Biochemist: The target is a bacterial alpha/beta hydrolase: MTPKLVIVPGLGDSGPDHWQTLWEQKFGASRVRHDDPENPTPQGWSARLQQVIEATPGDLILVGHSCGVLTIVHWAELYGGHLRVRGALLVGPTDAEQADMPALYPAVCQMAPVPLSPLPFPALVIASENDPYAGFERAEFFAQAWEAEFMTAGEAGHINTESGHGDWPDGEMLLSEAMHAWTPPDFVRL

The starting design is a 65-residue minibinder: SQEERDRRVLALYTEKYREELKTANFKEKREILREFKDELESQGLFTGQEILRLSYRFYLIVKEF

Predicted starting complex, target first:
Amino acid sequence: MTPKLVIVPGLGDSGPDHWQTLWEQKFGASRVRHDDPENPTPQGWSARLQQVIEATPGDLILVGHSCGVLTIVHWAELYGGHLRVRGALLVGPTDAEQADMPALYPAVCQMAPVPLSPLPFPALVIASENDPYAGFERAEFFAQAWEAEFMTAGEAGHINTESGHGDWPDGEMLLSEAMHAWTPPDFVRL
Amino acid sequence: SQEERDRRVLALYTEKYREELKTANFKEKREILREFKDELESQGLFTGQEILRLSYRFYLIVKEF
């Protein structure tokens, strides 16, 4: 049974042309929707993610972008994961501790400190080499702390609508590859 | 087939880097992954998406050394 995707948007939610919204439509994914998408708090946003997980049957793959990645890692810290969450795609993790974050997006500072505990499920971090909201080496550091896999997207901006990915075929392919790699071989199926 | 081609490319590059990988630290593994990508690009035989797929699959091999 193919796991269901749970879309976890970042600050300001994901607009109609964002790859997350296009994936939601294409794959029939569940989606986290916050009462105030401009006010990320660790407890509030984690609680909403937990509610969506509980309401969504079957095995799940979480798909976070930007501050949505921070939501997933805070949720994992606060709730310890969930037995049906089998993995996560973590795209462009926002560095809530970045020195200029208070000037750029002061609300994101509420998500600091970023949890650095190993995740209780396999994960793939995809990072852009020119992301203005997280240095590439910071994203790699987060991936190491989370015990997540780490891949470059090249110079892909913030991997949002503005940086121009459409339904992001490269991301879809990487997710498919990662999900296959995370599934242990089934001896009976051979 | 794609799977046969992928296996041959990954086997070739695993063998190419095998001795270096046995003692590679994190930084050296990162350099090997970058070189893998650059060599595939320079050959002109692969699409961008094929290089990305092969890079992820090679990453999975490299991290197990």

Where do they meet?

Structural biologist: Every structure and outcome here is computed; none of these binders has been made or tested. The target offers a nonpolar patch, including L124, M151, M173 and L174, bordered by acidic E140, E149, D170 and E177. The binder's third helix lays L52, Y56 and Y59 across it, with Q49, R53 and R57 alongside. From its second helix, F26 and R30 reach the target's E140.

Biochemist: Our swaps are all in the binder. What happens with F26A, R53K and L60V?

Structural biologist: The modelled interaction gets stronger, and this becomes the working design. K53 rests against the target's M173 and E177, as arginine did, and V60 only grazes the surface, like leucine. A26 gives up the ring's packing on E140 and Q144, while the binder's R30 now packs against E140 and its K63 against E149. Those additions may compensate, but no single swap can be credited.

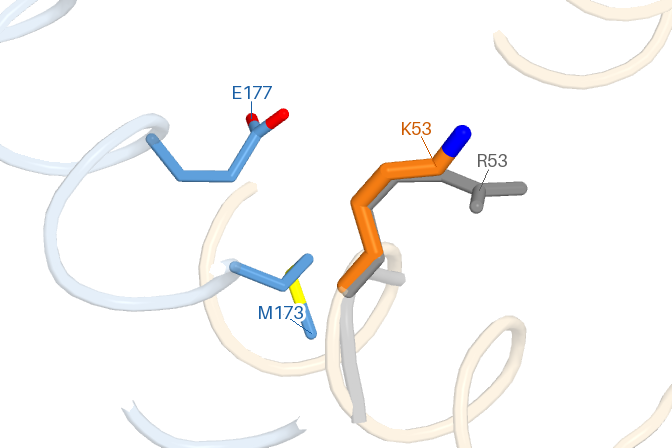
R53K beside the target's M173 and E177, with the old side chain gray, the new one orange and target residues blue. These views use one predicted model apiece and draw its polar contacts as dashes; the text follows the consensus of the predictions, so the two can differ.

Biochemist: Round two brings A26Y, V60L and K63R.

Structural biologist: Predicted binding is essentially unchanged, so the working design stays. Y26 packs against the target's E140 and Q144 and hydrogen-bonds to E140, and L60 settles against E149. R63 still touches E149 but lacks the lysine's salt bridge, so the effects may cancel.

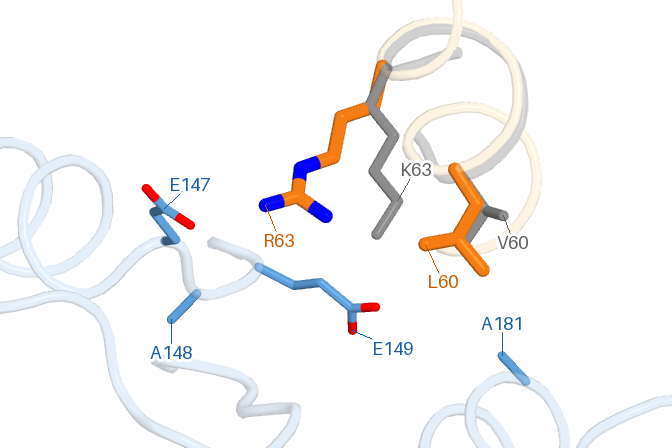
K63R and V60L near the target's E147, E149 and A181.

Biochemist: What about S55H, Y56V and R57Q?

Structural biologist: A large predicted loss, with no reliable pose from which to read new contacts. In the working design, Y56 spreads over the target's L124, M151, L174 and A178 and hydrogen-bonds to E149, while R57 forms a salt bridge with E177. Valine lacks that reach and glutamine that charge, so either could be responsible. S55 only brushed M151.

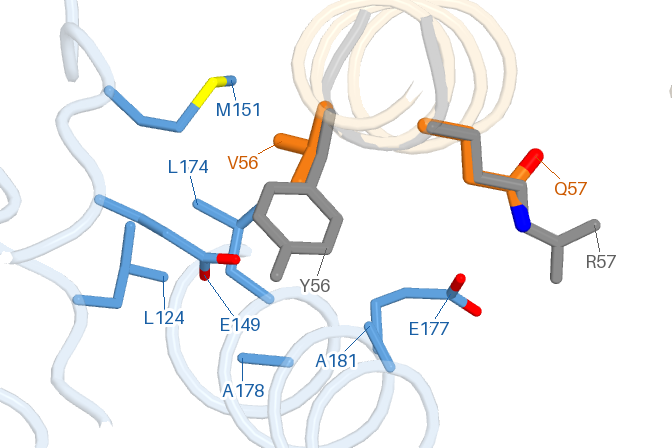
Y56V and R57Q overlaid on the earlier pose, near the target's L124, M151 and E177.

Biochemist: And A26Y, R30K and Q49R?

Structural biologist: This is a better predicted binder, and all three swaps carry forward. Where alanine made no lasting contact, Y26 packs against and hydrogen-bonds to the target's E140 and Q144. K30 preserves the salt bridge to E140. Position 49 trades hydrogen bonds to D170 and the P169 backbone for a salt bridge with D170 and packing on P169. A positive charge plausibly suits that acidic edge, though the swaps share the result.

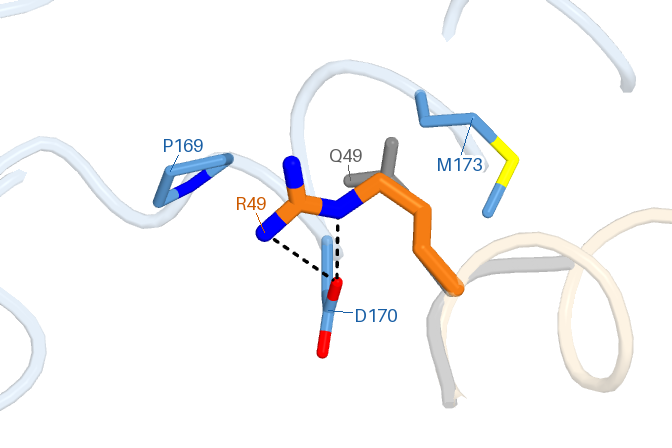
Q49R beside the target's P169, D170 and M173.

Biochemist: Round five is L52F, K53L and S55D.

Structural biologist: The modelled interaction gets much weaker, and the binder's placement becomes uncertain. L52 sat against the target's D170, M173 and L174, where a rigid ring may not fit. K53 lay along M173 and E177. Removing its positive charge while adding an aspartate probably also suits this acidic surface poorly.

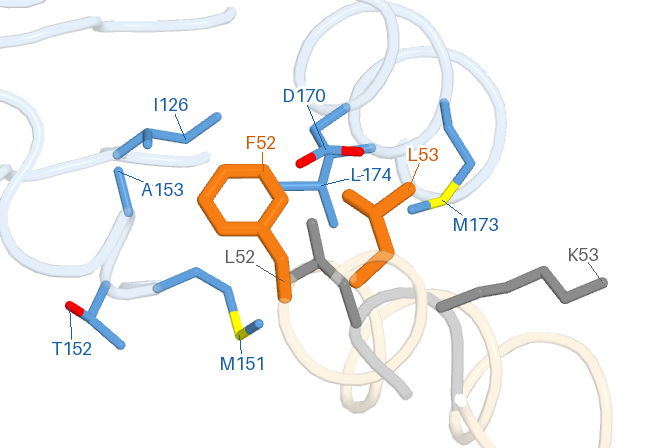
L52F and K53L superimposed on the earlier pose, near the target's D170, M173 and L174.

Biochemist: How do V60L, K63R and E64S fare?

Structural biologist: They give a predicted gain and enter the working design. L60 packs against the target's E149, which valine barely reached. R63 gives up the salt bridge to E149 but stays against it and hydrogen-bonds to the E147 backbone. The binder's R49 also picks up M173. Position 64 has no steady contact before or after, though shedding a negative charge might help. V60L and K63R appeared in round two without a net gain, but the background differed, so E64S is not isolated.

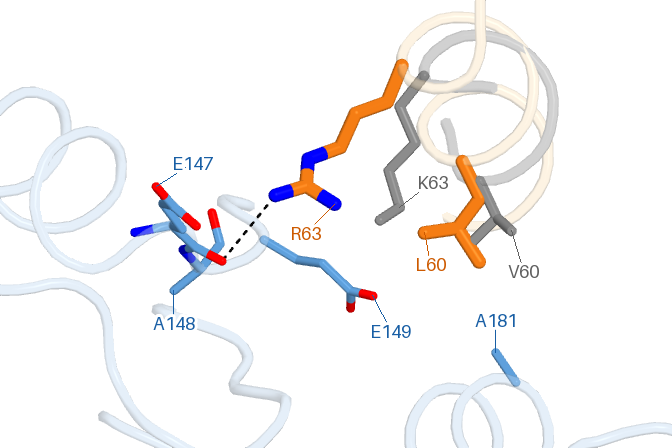
K63R and V60L alongside the target's E147, A148 and E149.

Biochemist: Take Y26W, L52Y and Y59I.

Structural biologist: That makes a far poorer predicted binder, with no dependable pose. Y26 loses the hydroxyl available to the target's E140 and Q144, and another ring replaces L52. Y59 lay on E149 and M151 and hydrogen-bonded to the F150 backbone, a bond isoleucine's side chain cannot make. Any of these could contribute.

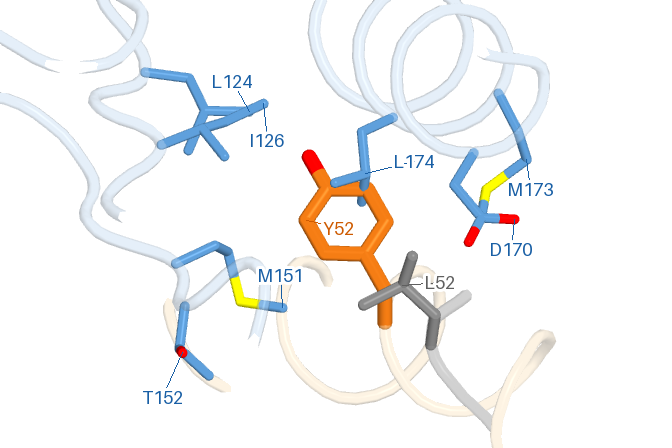
L52Y placed on the earlier pose, among the target's M151, D170 and L174.

Biochemist: Round eight has Y56F, R57E and R63A.

Structural biologist: Predicted binding drops steeply, and the new contacts are uncertain. F56 retains the ring but lacks the hydroxyl that bonded to the target's E149. E57 puts a negative charge where arginine paired with E177, which would likely repel. A63 cannot offer arginine's bond to the E147 backbone. With so much altered, the hydroxyl's own value remains unknown.

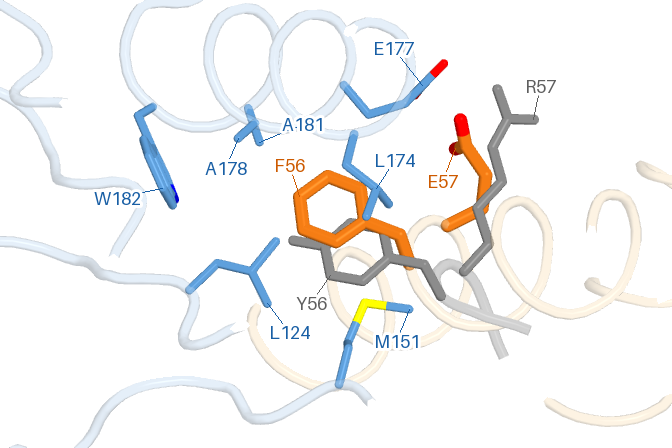
Y56F and R57E near the target's L124, M151, L174 and E177.

Biochemist: What comes of R49L, L52A and R63K?

Structural biologist: The predicted loss is large, and no convincing pose emerges. L49 cannot keep the salt bridge to the target's D170, and A52 probably leaves a gap where leucine met M173 and L174. Lysine already served at 63 in earlier working designs, making it the less likely culprit.

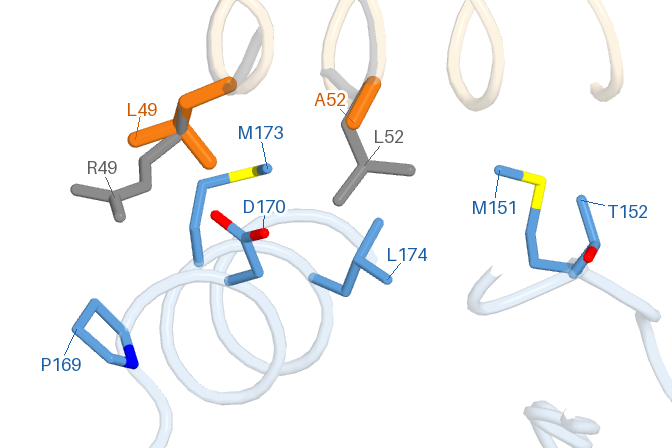
L52A and R49L overlaid on the earlier pose, by the target's P169, D170 and L174.

Biochemist: And L12E, S55Y and L60K?

Structural biologist: The modelled interaction gets weaker, so the working design stands. Y55 packs on the target's M151, which serine only skimmed. K60 retains the packing against E149 and adds a hydrogen bond to the E177 backbone. These contacts don't explain the loss. Position 12, in the binder's first helix, has no steady target contact either way, but a charge replacing leucine might unsettle the binder's own fold.

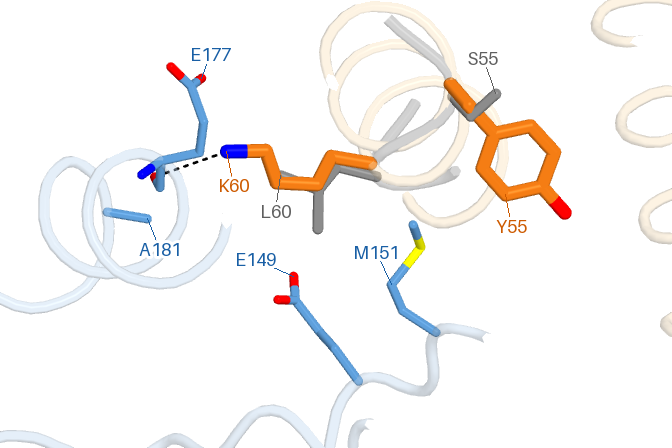
L60K and S55Y beside the target's E149, M151 and E177.

Biochemist: Round eleven combines Y26K, L52W and R63N.

Structural biologist: It is a much poorer predicted binder and cannot be placed with confidence. Tryptophan may be too bulky for leucine's spot against the target's M173 and L174. K26 also surrenders the ring that covered E140 and Q144, and N63 may be too short to reach E147.

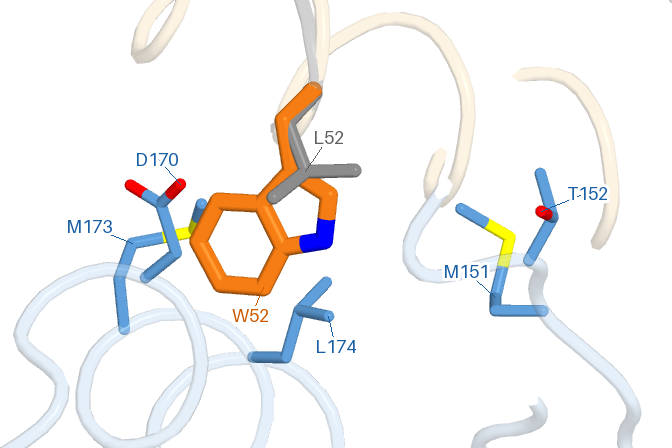
L52W set on the earlier pose, near the target's M151, M173 and L174.

Biochemist: What do L52I, Y56R and Y59F do?

Structural biologist: They weaken the modelled interaction greatly, leaving the pose unresolved. R56 brings a charge to where tyrosine covered the target's nonpolar L124, M151 and L174, which could be costly even with acids nearby. F59 lacks the hydroxyl that presumably bonded to the F150 backbone. I52 keeps leucine's size but branches differently, and its effect cannot be separated from the others.

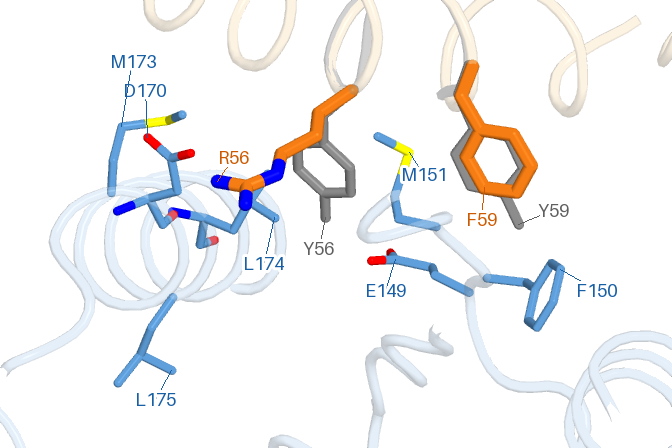
Y56R and Y59F superimposed on the earlier pose, by the target's E149, F150, M151 and L174.

Biochemist: Consider K53N, S55W and Y59I.

Structural biologist: A heavy predicted loss follows, without a trustworthy pose. N53 is shorter than the lysine that lay along the target's M173 and E177, and uncharged. W55 may crowd M151, although tyrosine found room there. I59 again removes the ring and its bond to F150.

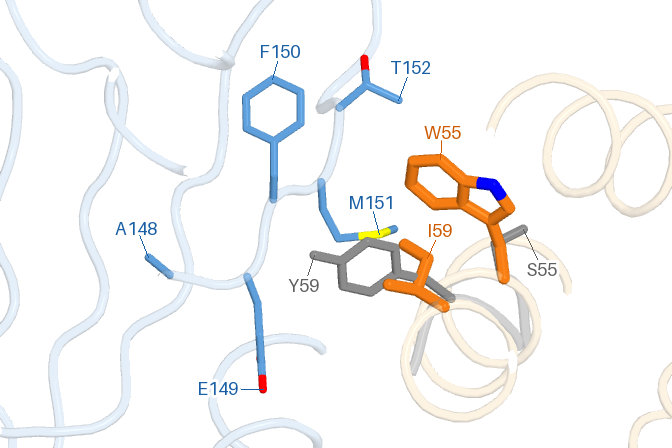
Y59I and S55W overlaid on the earlier pose, along the target's E149, F150 and M151.

Biochemist: Round fourteen is Y56D, Y59T and L60R.

Structural biologist: Modelled binding becomes far weaker, with no settled placement. Both tyrosines that covered the target's M151 give way to small polar residues, probably leaving the patch exposed, and D56 would sit near acidic E149 and E177. R60 replaces leucine against E149, but its charge does not rescue the combination.

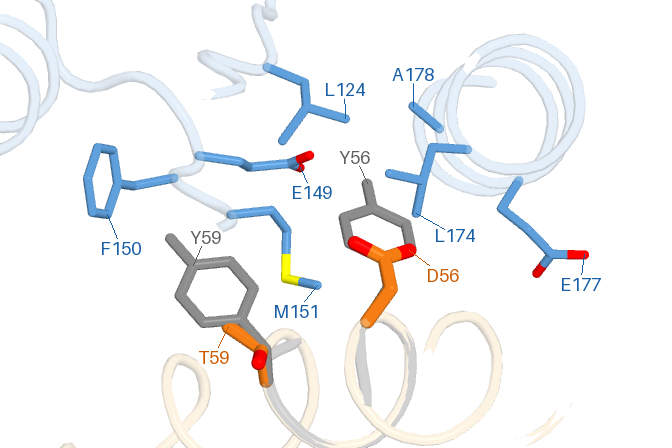
Y56D and Y59T placed on the earlier pose, near the target's E149, M151 and E177.

Biochemist: How about L52D, L60Y and R63K?

Structural biologist: The result is a far poorer predicted binder whose pose is in doubt. Aspartate takes leucine's place against the target's M173 and L174 and beside D170, so lost packing and charge repulsion are both plausible. Y60 and K63 alter the residues that met E149 and E147, with unknown effect.

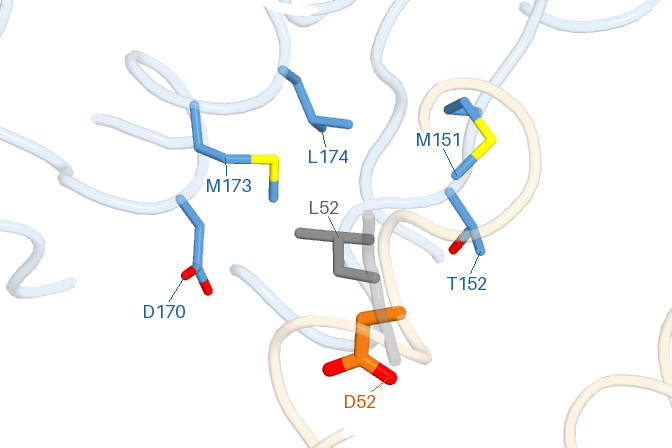
L52D set on the earlier pose, beside the target's D170, M173 and L174.

Biochemist: And R49L, K53R and L60N?

Structural biologist: Together they cause a large predicted loss, and no firm pose is found. R53 restores the starting residue, which packed on the target's M173 and E177 as lysine does. Suspicion therefore falls more on L49, which cannot pair with D170, or N60, which replaces leucine against E149.

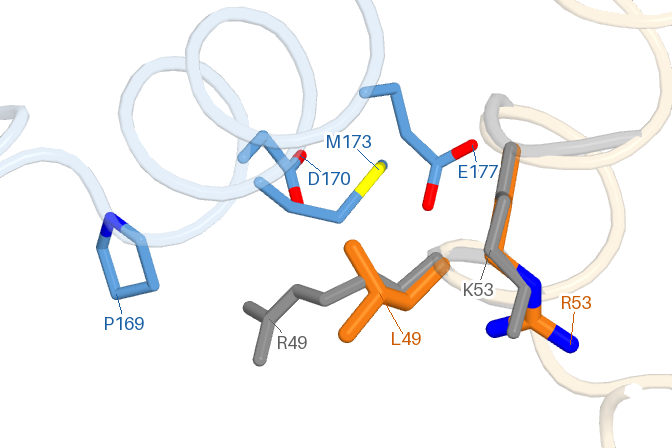
R49L and K53R overlaid on the earlier pose, near the target's D170, M173 and E177.

Biochemist: Round seventeen has R49V, K53Y and Y56R.

Structural biologist: The modelled interaction is much weaker, and the placement unreliable. V49 and Y53 remove positive charges beside the target's D170 and E177, while R56 replaces the ring over L124, M151 and L174. The likely problem is charge leaving the acidic rim and arriving at the nonpolar center.

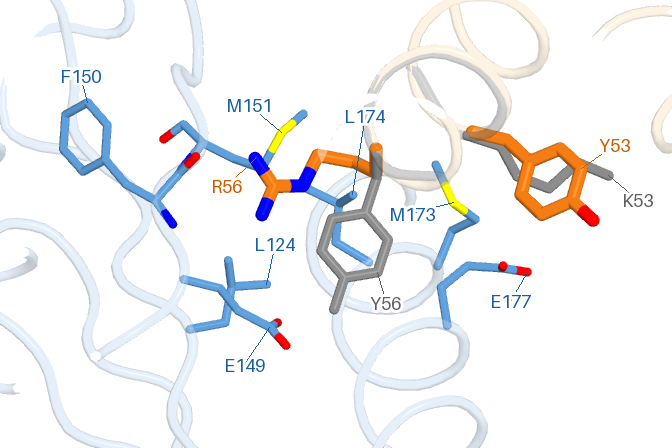
Y56R and K53Y superimposed on the earlier pose, by the target's M151, L174 and E177.

Biochemist: Which design comes out best?

Structural biologist: The working design from round six, a far better predicted binder than the start, with a confidently modelled interface. Its net swaps are F26Y, R30K, Q49R, R53K, K63R and E64S: SQEERDRRVLALYTEKYREELKTANYKEKKEILREFKDELESQGLFTGREILKLSYRFYLIVRSF

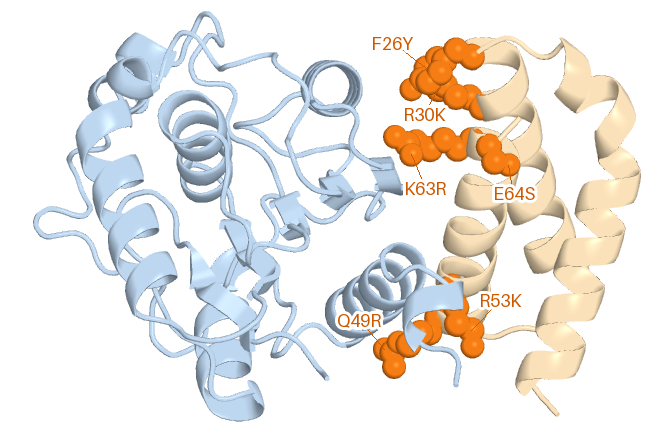
The final complex, with the target pale blue, the binder pale orange and side chains differing from the start as orange spheres.

Biochemist: So what does this target want?

Structural biologist: The predictions favor a nonpolar center with positive charges around it. The binder's L52 fits against the target's M173 and L174, while Y56 and Y59 cover M151 and hydrogen-bond to E149 and the F150 backbone. Every variant replacing one of those three suffers a large predicted loss, though always with other swaps present.

Around them, the favored arrangement pairs the binder's K30, R49 and R57 with the target's E140, D170 and E177, and lays K53 along M173 and E177. Y26 adds a ring and hydrogen bonds at E140 and Q144, L60 packs on E149, and R63 reaches the E147 backbone. The predictions argue against resizing L52, shrinking or charging the central tyrosines, stripping positive charge from 49, 53 or 57, and facing this acidic rim with more acids.